The surface the binder covers is a mostly helical face of a HEAT repeat domain-containing protein from Chitinophagaceae, where leucines and other nonpolar side chains lie among many acidic ones. The structures and outcomes here all come from a model, so the effects are plausible predictions that no experiment has checked.

Target sequence: MKTHQELFNDLKQKSFSLKIEAIKQLEAVALSEPEIIVAHYPELFELLRSDKPKLKWGVTILISMTVQLAPETVFEQLGLLAEVADGESVIARDHYVKILAYLSAFSNYKETCIPLLLDEVLKSPLNQLPSYAETAAKAIEKEDAQQLSAIITARLPEISDWPPKTKRLEKVLKTLKIK

Starting binder: HDEEREEKREDREEIIQEILDKMLQRLLKAIAKKADNDDNEDRYETIMKLFRRRRERRYDRFRRRRRR

Computed backbone of the complex, before any changes:
């Protein structure tokens, strides 16, 4: 069985499949010993600069699972995370949305993170729209409810052919009215 | 029928563009509050670049549809 250090050493190897297998095993480490992931954040953030999409979204998963231990460090790298999420990876965007929502609870970060989170709802793919709207609704406070409501209302016609998705968005709108 | 549907779509796109503009202004305010004390200006420059490109791409699509 590989040690934590062996897994991080595998991330340095030439073999792409070895790197991806190490990322998958590090997900278990992120669940049981998240402090180990945080201790290697400098290496992980550097991997976000890679030209390999699967490596970038794999690292984004690890960061989203551990942001609670180092919110300031993750916020410092928010530009890099946003850039990765601006690519074609739905996985990377999903986890970026989770990071934004988490950081929005902090008064120091919410002024940056809330507009970015709302923009992710505004630009979300149709399949992710209900989930992103639900996530944003939980993260925002009363002052942002009107703007999120406007976003959801503007996008409702796009999903009218899918009653379950429409129902989820209408439920979010109701929760926003009582904030 | 087709003209009415196109007008409703154009109205929706104008609302979306206004929302995007408001979010850009919120980011500019947040950056102004923090920029003079923060060594991580690259974070904000990257975010603003992505947001402005997003806004420009949205506006270009809206304009092309109105031109047919």
């Amino acid at each position: 069985m590989k040690t934590h250090q062996e897994l991080f050493n595998d991330l340095k190897q030439k073999s792409f499949s070895l790197k991806i297998e190490a990322i998958k095993q590090l997900e278990a480490v992120a669940l049981s010993e998240p402090e180990i992931i945080v201790a290697h954040y400098p290496e992980l953030f550097e991997l976000l600069r890679s030209d390999k999409p699967k490596l970038k979204w794999g690292v984004t998963i690890l960061i989203s699972m551990t942001v609670q231990l180092a919110p300031e460090t993750v916020f410092e790298q928010l530009g890099l995370l946003a850039e990765v999420a601006d690519g074609e990876s739905v996985i990377a965007r999903d986890h970026y949305v989770k990071i934004l929502a988490y950081l929005s609870a902090f008064s120091n970060y919410k002024e940056t993170c809330i507009p970015l989170l709302l923009d992710e709802v505004l630009k979300s793919p149709l399949n992710q729209l209900p989930s992103y709207a639900e996530t944003a609704a939980k993260a925002i406070e009363k002052e942002d409810a009107q703007q999120l409501s406007a976003i959801i209302t503007a996008r409702l016609p796009e999903i009218s052919d899918w009653p379950p998705k429409t129902k989820r968005l209408e439920k979010v709108l109701k929760t926003l009215k009582i904030k | 029928h087709d003209e009415e549907r196109e007008e409703k779509r154009e109205d929706r796109e104008e609302i979306i563009q206004e929302i995007l503009d408001k979010m850009l202004q919120r980011l500019l305010k947040a950056i102004a509050k923090k920029a003079d004390n923060d060594d991580n200006e690259d974070r904000y420059e990257t975010i603003m670049k992505l947001f402005r490109r997003r806004r420009e791409r949205r506006y270009d699509r809206f304009r092309r549809r109105r031109r047919r």

The binder lays two helices on this face. The first runs from target P157 past L122 and P115 to E111, and the second runs from target F75 past L116 toward D86 and K123. Each design is compared with the baseline, the best design so far.

K22S+R43N is predicted to boost binding greatly. Binder R43, early in the second helix, lies against target F75, E76 and L78, whereas the shorter asparagine hydrogen-bonds to their backbone and that of G79. Binder N40 also gains a backbone bond to target E76, and binder K34 and Y44 reach target F75. Position 22 only grazes target Q147 before and after, so the asparagine is the likelier cause, though it is not tested alone. This becomes the baseline.

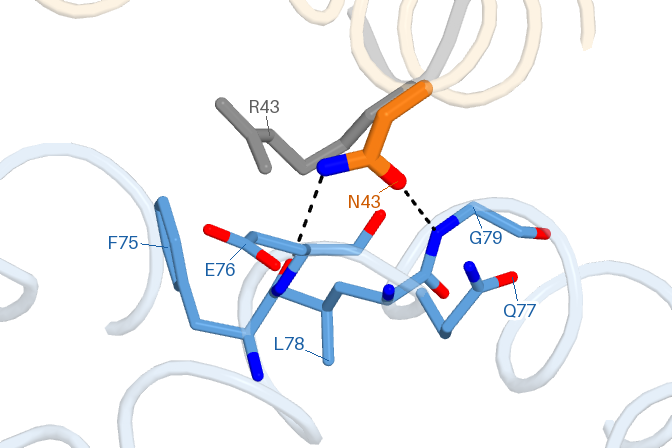
R43N beside target F75 to G79, with the old side chain gray, the new one orange and the target's residues blue. These views use one predicted model apiece and draw its polar contacts as dashes; the text goes by what most predictions agree on, which may be fewer bonds.

R55E+R68Q is disfavored by the calculation. Neither position, in the second helix or at the tail, holds a steady target contact before or after. Losing positive charge near an acidic face may matter, but the contacts do not explain the result.

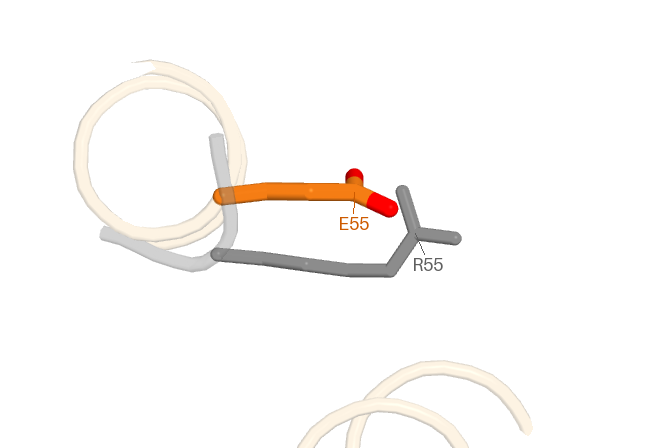
R55E, with no target residue close enough to be drawn.

With R12Y+S22W, predicted affinity falls. In the first helix, the tyrosine rests on target A154 and P157 as the arginine does, and the tryptophan adds contact with target L118 and Q147. However, binder R26 loses its hydrogen bond to Q147 and pairs with target E111, while binder K33 loses its own salt bridge there. The bulky ring may disturb these polar contacts.

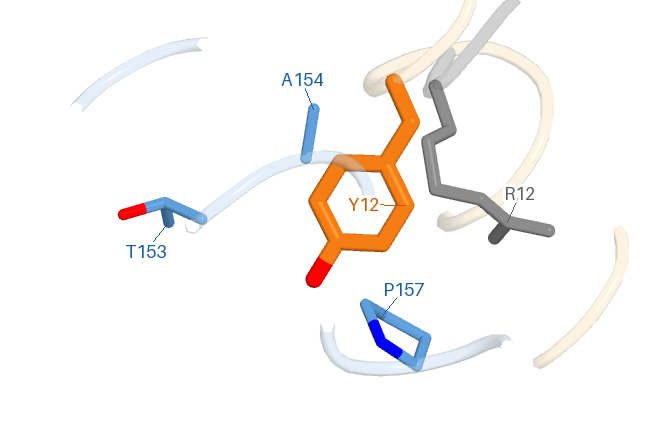
R12Y near target T153, A154 and P157.

R54K+R58L+R65E, all in the second helix, is predicted to improve binding. The lysine keeps the salt bridge to target D119, adds one to E120, and avoids the arginine's close approach to the like charge of K123. L58 newly leans on target K123, probably on its hydrocarbon stem, and binder R57 gains a salt bridge to target D86. E65 makes no steady contact. Better charge pairing plausibly explains the gain, and all three substitutions enter the baseline.

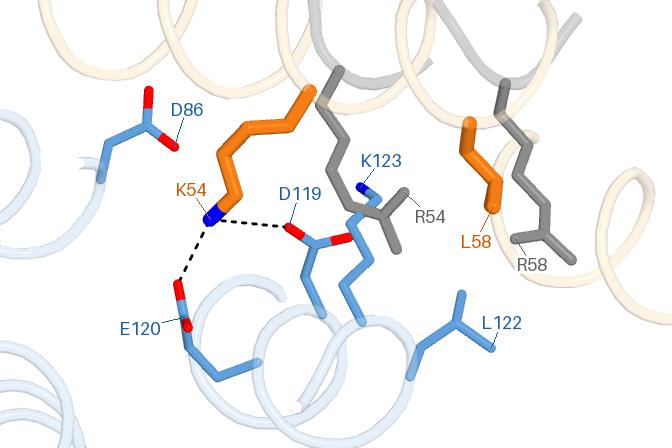
R54K and R58L with target D86, D119, E120, L122 and K123.

K33R+N40H+R57M is predicted to be very harmful. R33 preserves the salt bridge to target E111, but the histidine in the binder's loop merely touches target E76, giving up the backbone hydrogen bond. Methionine cannot pair with target D86, and binder K54 loses target E120. Any of these polar losses could contribute.

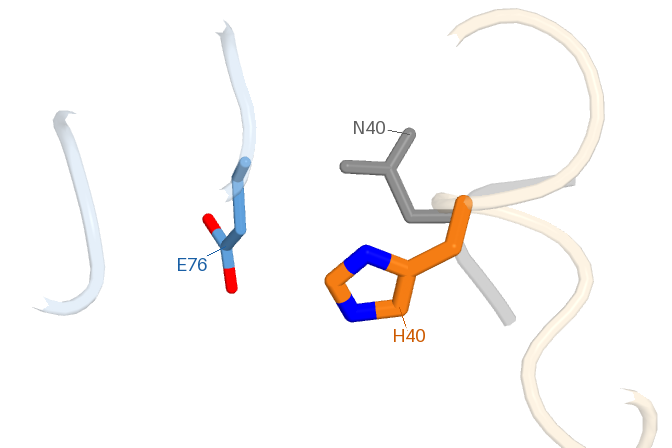
N40H next to target E76.

The calculation strongly disfavors L27K+N43H+F51R. The model cannot place this binder reliably, so only the old contacts offer clues. Binder L27 sits on target T112 and L116, where a charge would probably be costly to bury, and histidine may be too large for the backbone bonds of binder N43. Binder F51 also gives up a ring that lies against target D119.

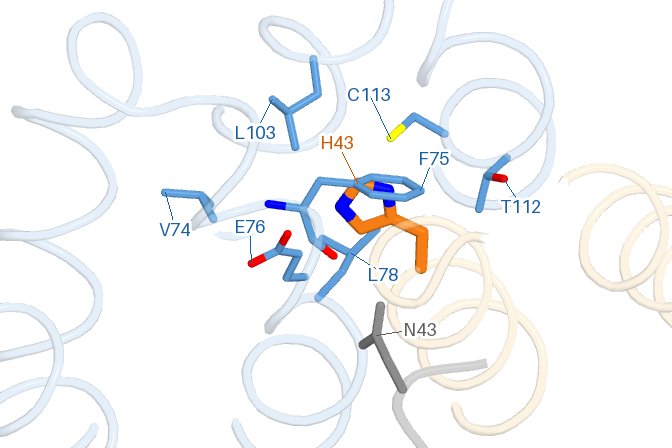
N43H laid onto the earlier design's pose, near target F75, E76, L78 and T112.

Predicted affinity falls sharply with K33L+K54Q+R57K. L33 loses the salt bridge to target E111, and neutral Q54 retains contact with target K123 but loses the bridges to D119 and E120. K57 remains positive yet makes no steady contact with target D86. The binder thus sheds much of its pairing with the target's acids.

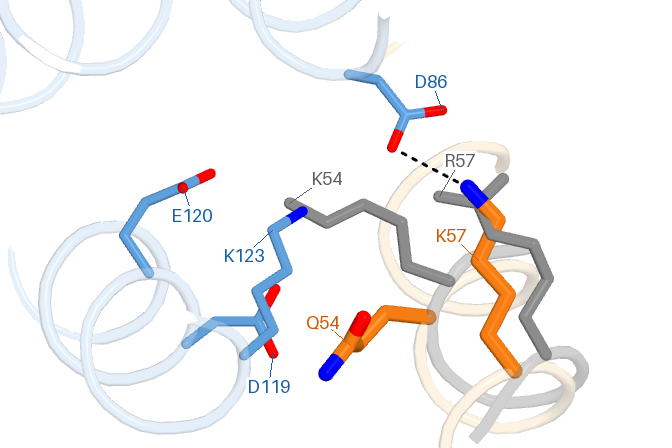
K54Q and R57K with target D86, D119, E120 and K123.

K33H+R55Q is predicted to be harmless, with no clear gain, and the baseline stays. The histidine drops the salt bridge to target E111, while position 55 skims target K123 either way. That bridge appears dispensable, which points to positions 54 and 57 for the preceding loss.

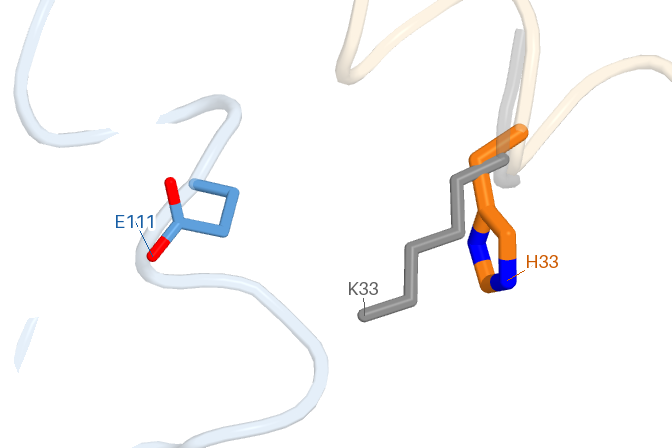
K33H near target E111.

T46A+R57F is predicted to diminish binding greatly. In the second helix, alanine keeps the threonine's contact with target G79 but no longer reaches E83. Phenylalanine forfeits the bridge to target D86, and binder K54 loses target D119. Reduced packing and lost charge pairs may both count.

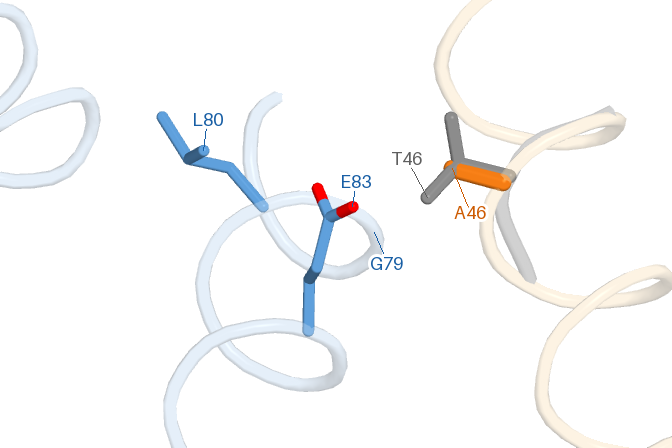
T46A with target G79, L80 and E83.

L27Q+R53K is predicted to impair binding severely, and no dependable bound arrangement emerges. Binder R53 only brushes target D86 in the baseline, and lysine preserves its charge. The likelier cause is again a polar side chain replacing the leucine that covers target T112 and L116.

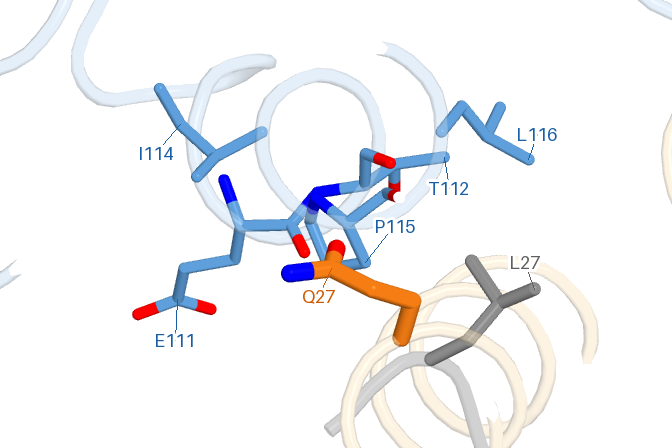
L27Q laid onto the earlier design's pose, near target T112, P115 and L116.

For R12N+R26E+A30T, predicted affinity drops steeply and the binder's position becomes uncertain. In the baseline, binder R26 lies across target P115, forms a salt bridge with D144 and hydrogen-bonds to Q147. Glutamate would be expected to repel D144. The shorter N12 may also miss target P157, and the branched T30 may crowd target E111.

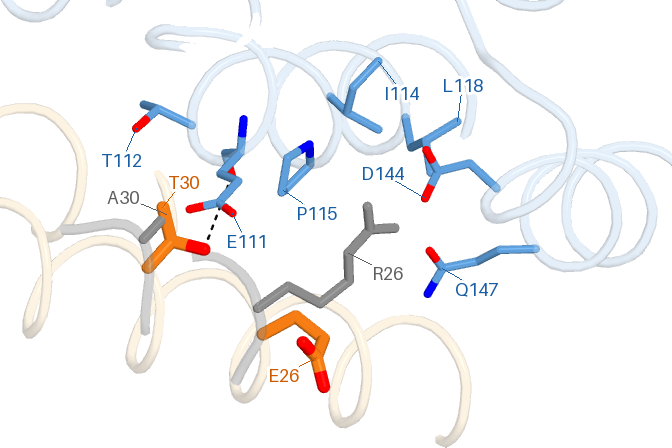
R26E and A30T near target E111, P115, D144 and Q147.

I19F+K34D leaves predicted affinity about level and is not carried forward. The phenylalanine, in the first helix, keeps the isoleucine's contacts with target A150 and I151 and extends to L122. Meanwhile D34 leaves target F75, and binder N40 loses its bond to target E76. The site seems to accept a larger nonpolar group, although gains and losses may be cancelling.

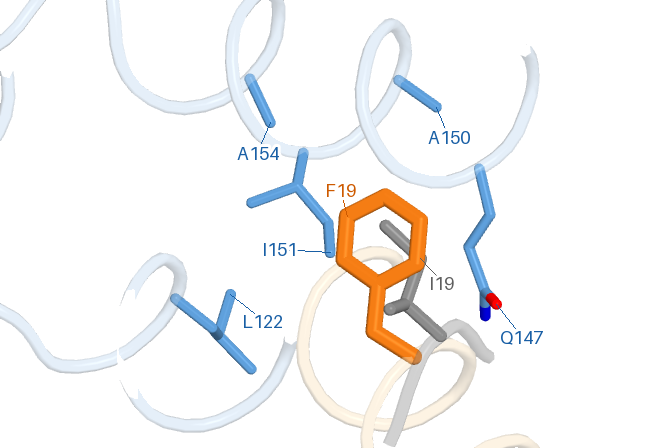
I19F with target L122, Q147, A150, I151 and A154.

I19E+L20D is heavily disfavored by the calculation, which finds no convincing way to dock it. Binder I19 and L20 cover target A150, I151 and L122. Carboxylates on that greasy patch would probably lose water without finding good partners, and target D119 adds negative charge nearby.

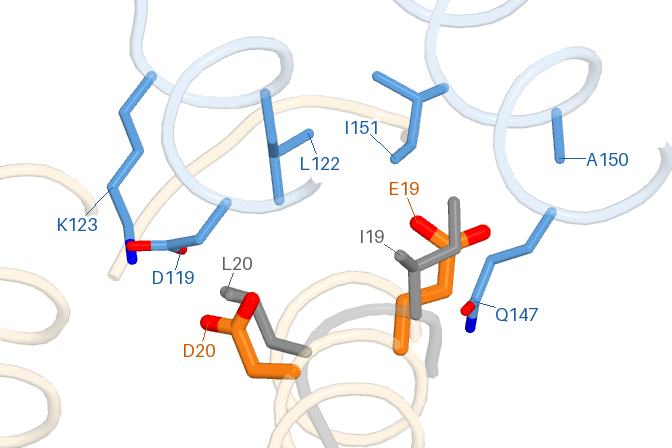
I19E and L20D laid onto the earlier design's pose, near target D119, L122, A150 and I151.

R26Y+N43A is predicted to be very harmful, and the modelled complex is unreliable. Tyrosine cannot form the salt bridge to target D144, and alanine has no amide to bond with the target backbone from F75 to G79. Each helix presumably loses a polar anchor, and the costs cannot be separated.

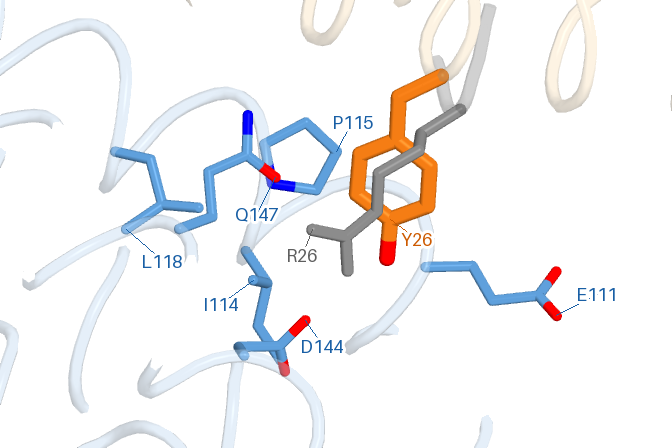
R26Y near target P115, L118, D144 and Q147.

Although chemically mild, K49H+R57K is predicted to diminish binding sharply. Binder K49 has only a marginal contact with target E83, which histidine loses. K57 just grazes target D86, and binder K54 loses its bridge to target D119 while nearing the positive K123. Arginine's longer reach and broad guanidinium group may be what holds this network together.

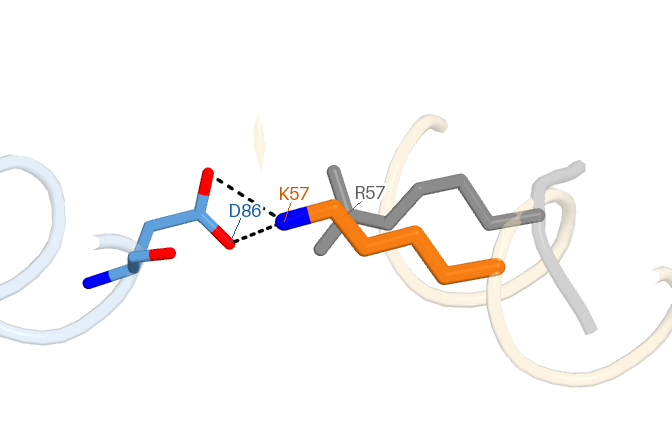
R57K next to target D86.

R26E+N43Q is predicted to impair binding greatly, leaving no trustworthy model of the complex. The charge facing target D144 is again reversed. Glutamine keeps the amide of binder N43 but could overshoot the target backbone around E76. Since R26E accompanies it, its own effect is unknown.

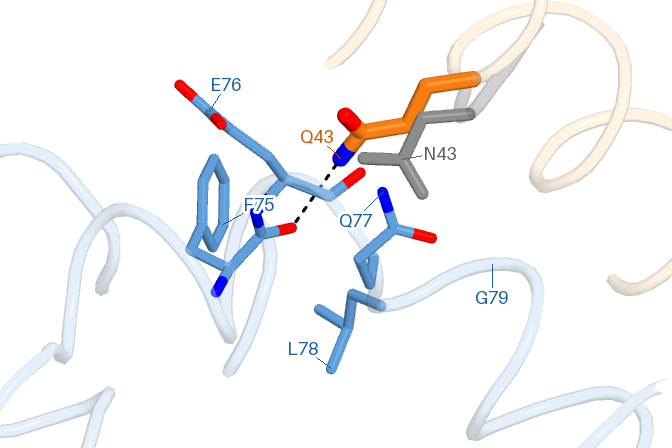
N43Q beside target F75, E76, Q77, L78 and G79.

With I16L+S22E+L50V, predicted affinity rises. Binder I16 touches only target L122, whereas leucine also reaches I151, A154 and R155. E22 keeps the hydrogen bond that serine makes to target Q147 in the baseline. The smaller V50 retains target A82, E83 and D86, and binder K49 and R53 gain salt bridges to E83. Wider nonpolar coverage and added charge pairs probably outweigh the lost contacts of binder L20 with target L122 and binder I47 with target G79. All three substitutions join the baseline.

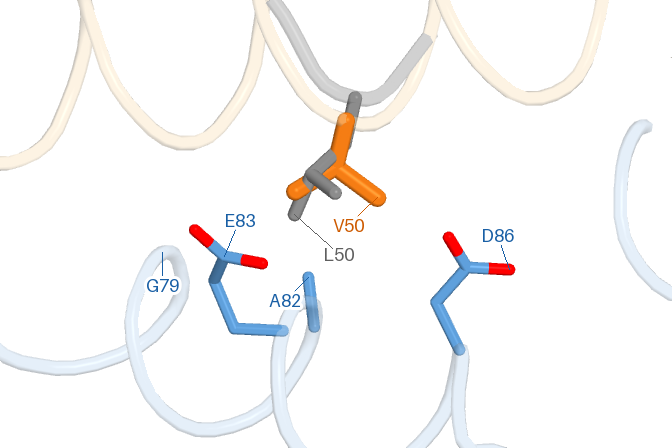
L50V with target G79, A82, E83 and D86.

I47R+R55D+L58Q is strongly disfavored by the calculation, and the binder cannot be placed with confidence. Binder I47 fits against target L78 and L116, a nonpolar site that probably suits arginine poorly. D55 adds negative charge near an acidic face, and Q58 replaces the leucine resting on target K123.

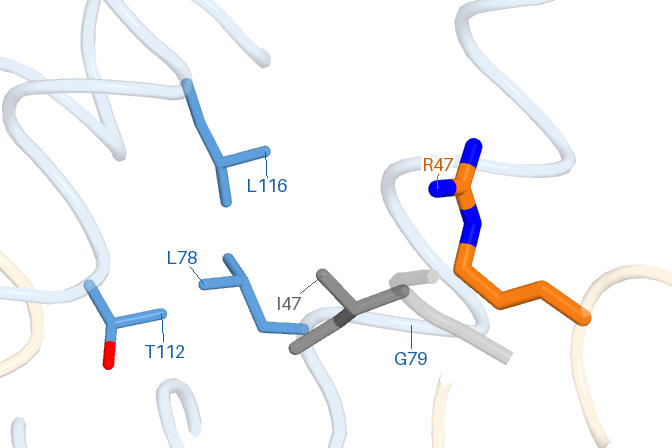
I47R laid onto the earlier design's pose, near target L78, G79, T112 and L116.

The best design overall carries I16L+K22E+R43N+L50V+R54K+R58L+R65E relative to the start. It is predicted to bind far better, with a confidently modelled interface.

Final binder: HDEEREEKREDREEILQEILDEMLQRLLKAIAKKADNDDNEDNYETIMKVFRRKRERLYDRFRRERRR

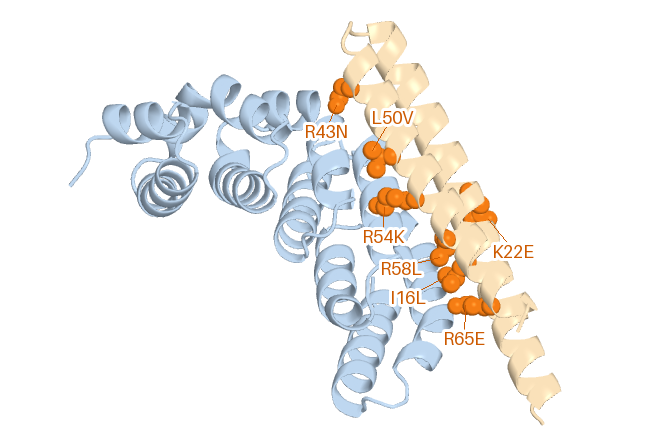
The final complex, with the target pale blue, the binder pale orange and side chains that differ from the start as orange spheres.

Because the substitutions come in groups, each position's role is an inference. The predictions favor nonpolar side chains at binder positions 16, 19 and 20, over the target patch around L122 and I151, and at 27 and 47, around target L116. They favor asparagine at binder 43, and perhaps at 40, to hydrogen-bond with the target backbone near E76.

Around this core, the predictions favor positive binder residues matched to the target's acids: R26 for D144, K49 and R53 for E83, K54 for D119 and E120, and R57 for D86. Binder positions 33 and 34 appear more tolerant. The changes to avoid are polar or charged groups on the nonpolar patches, loss of N43 or R26, and replacement of R57, even by lysine.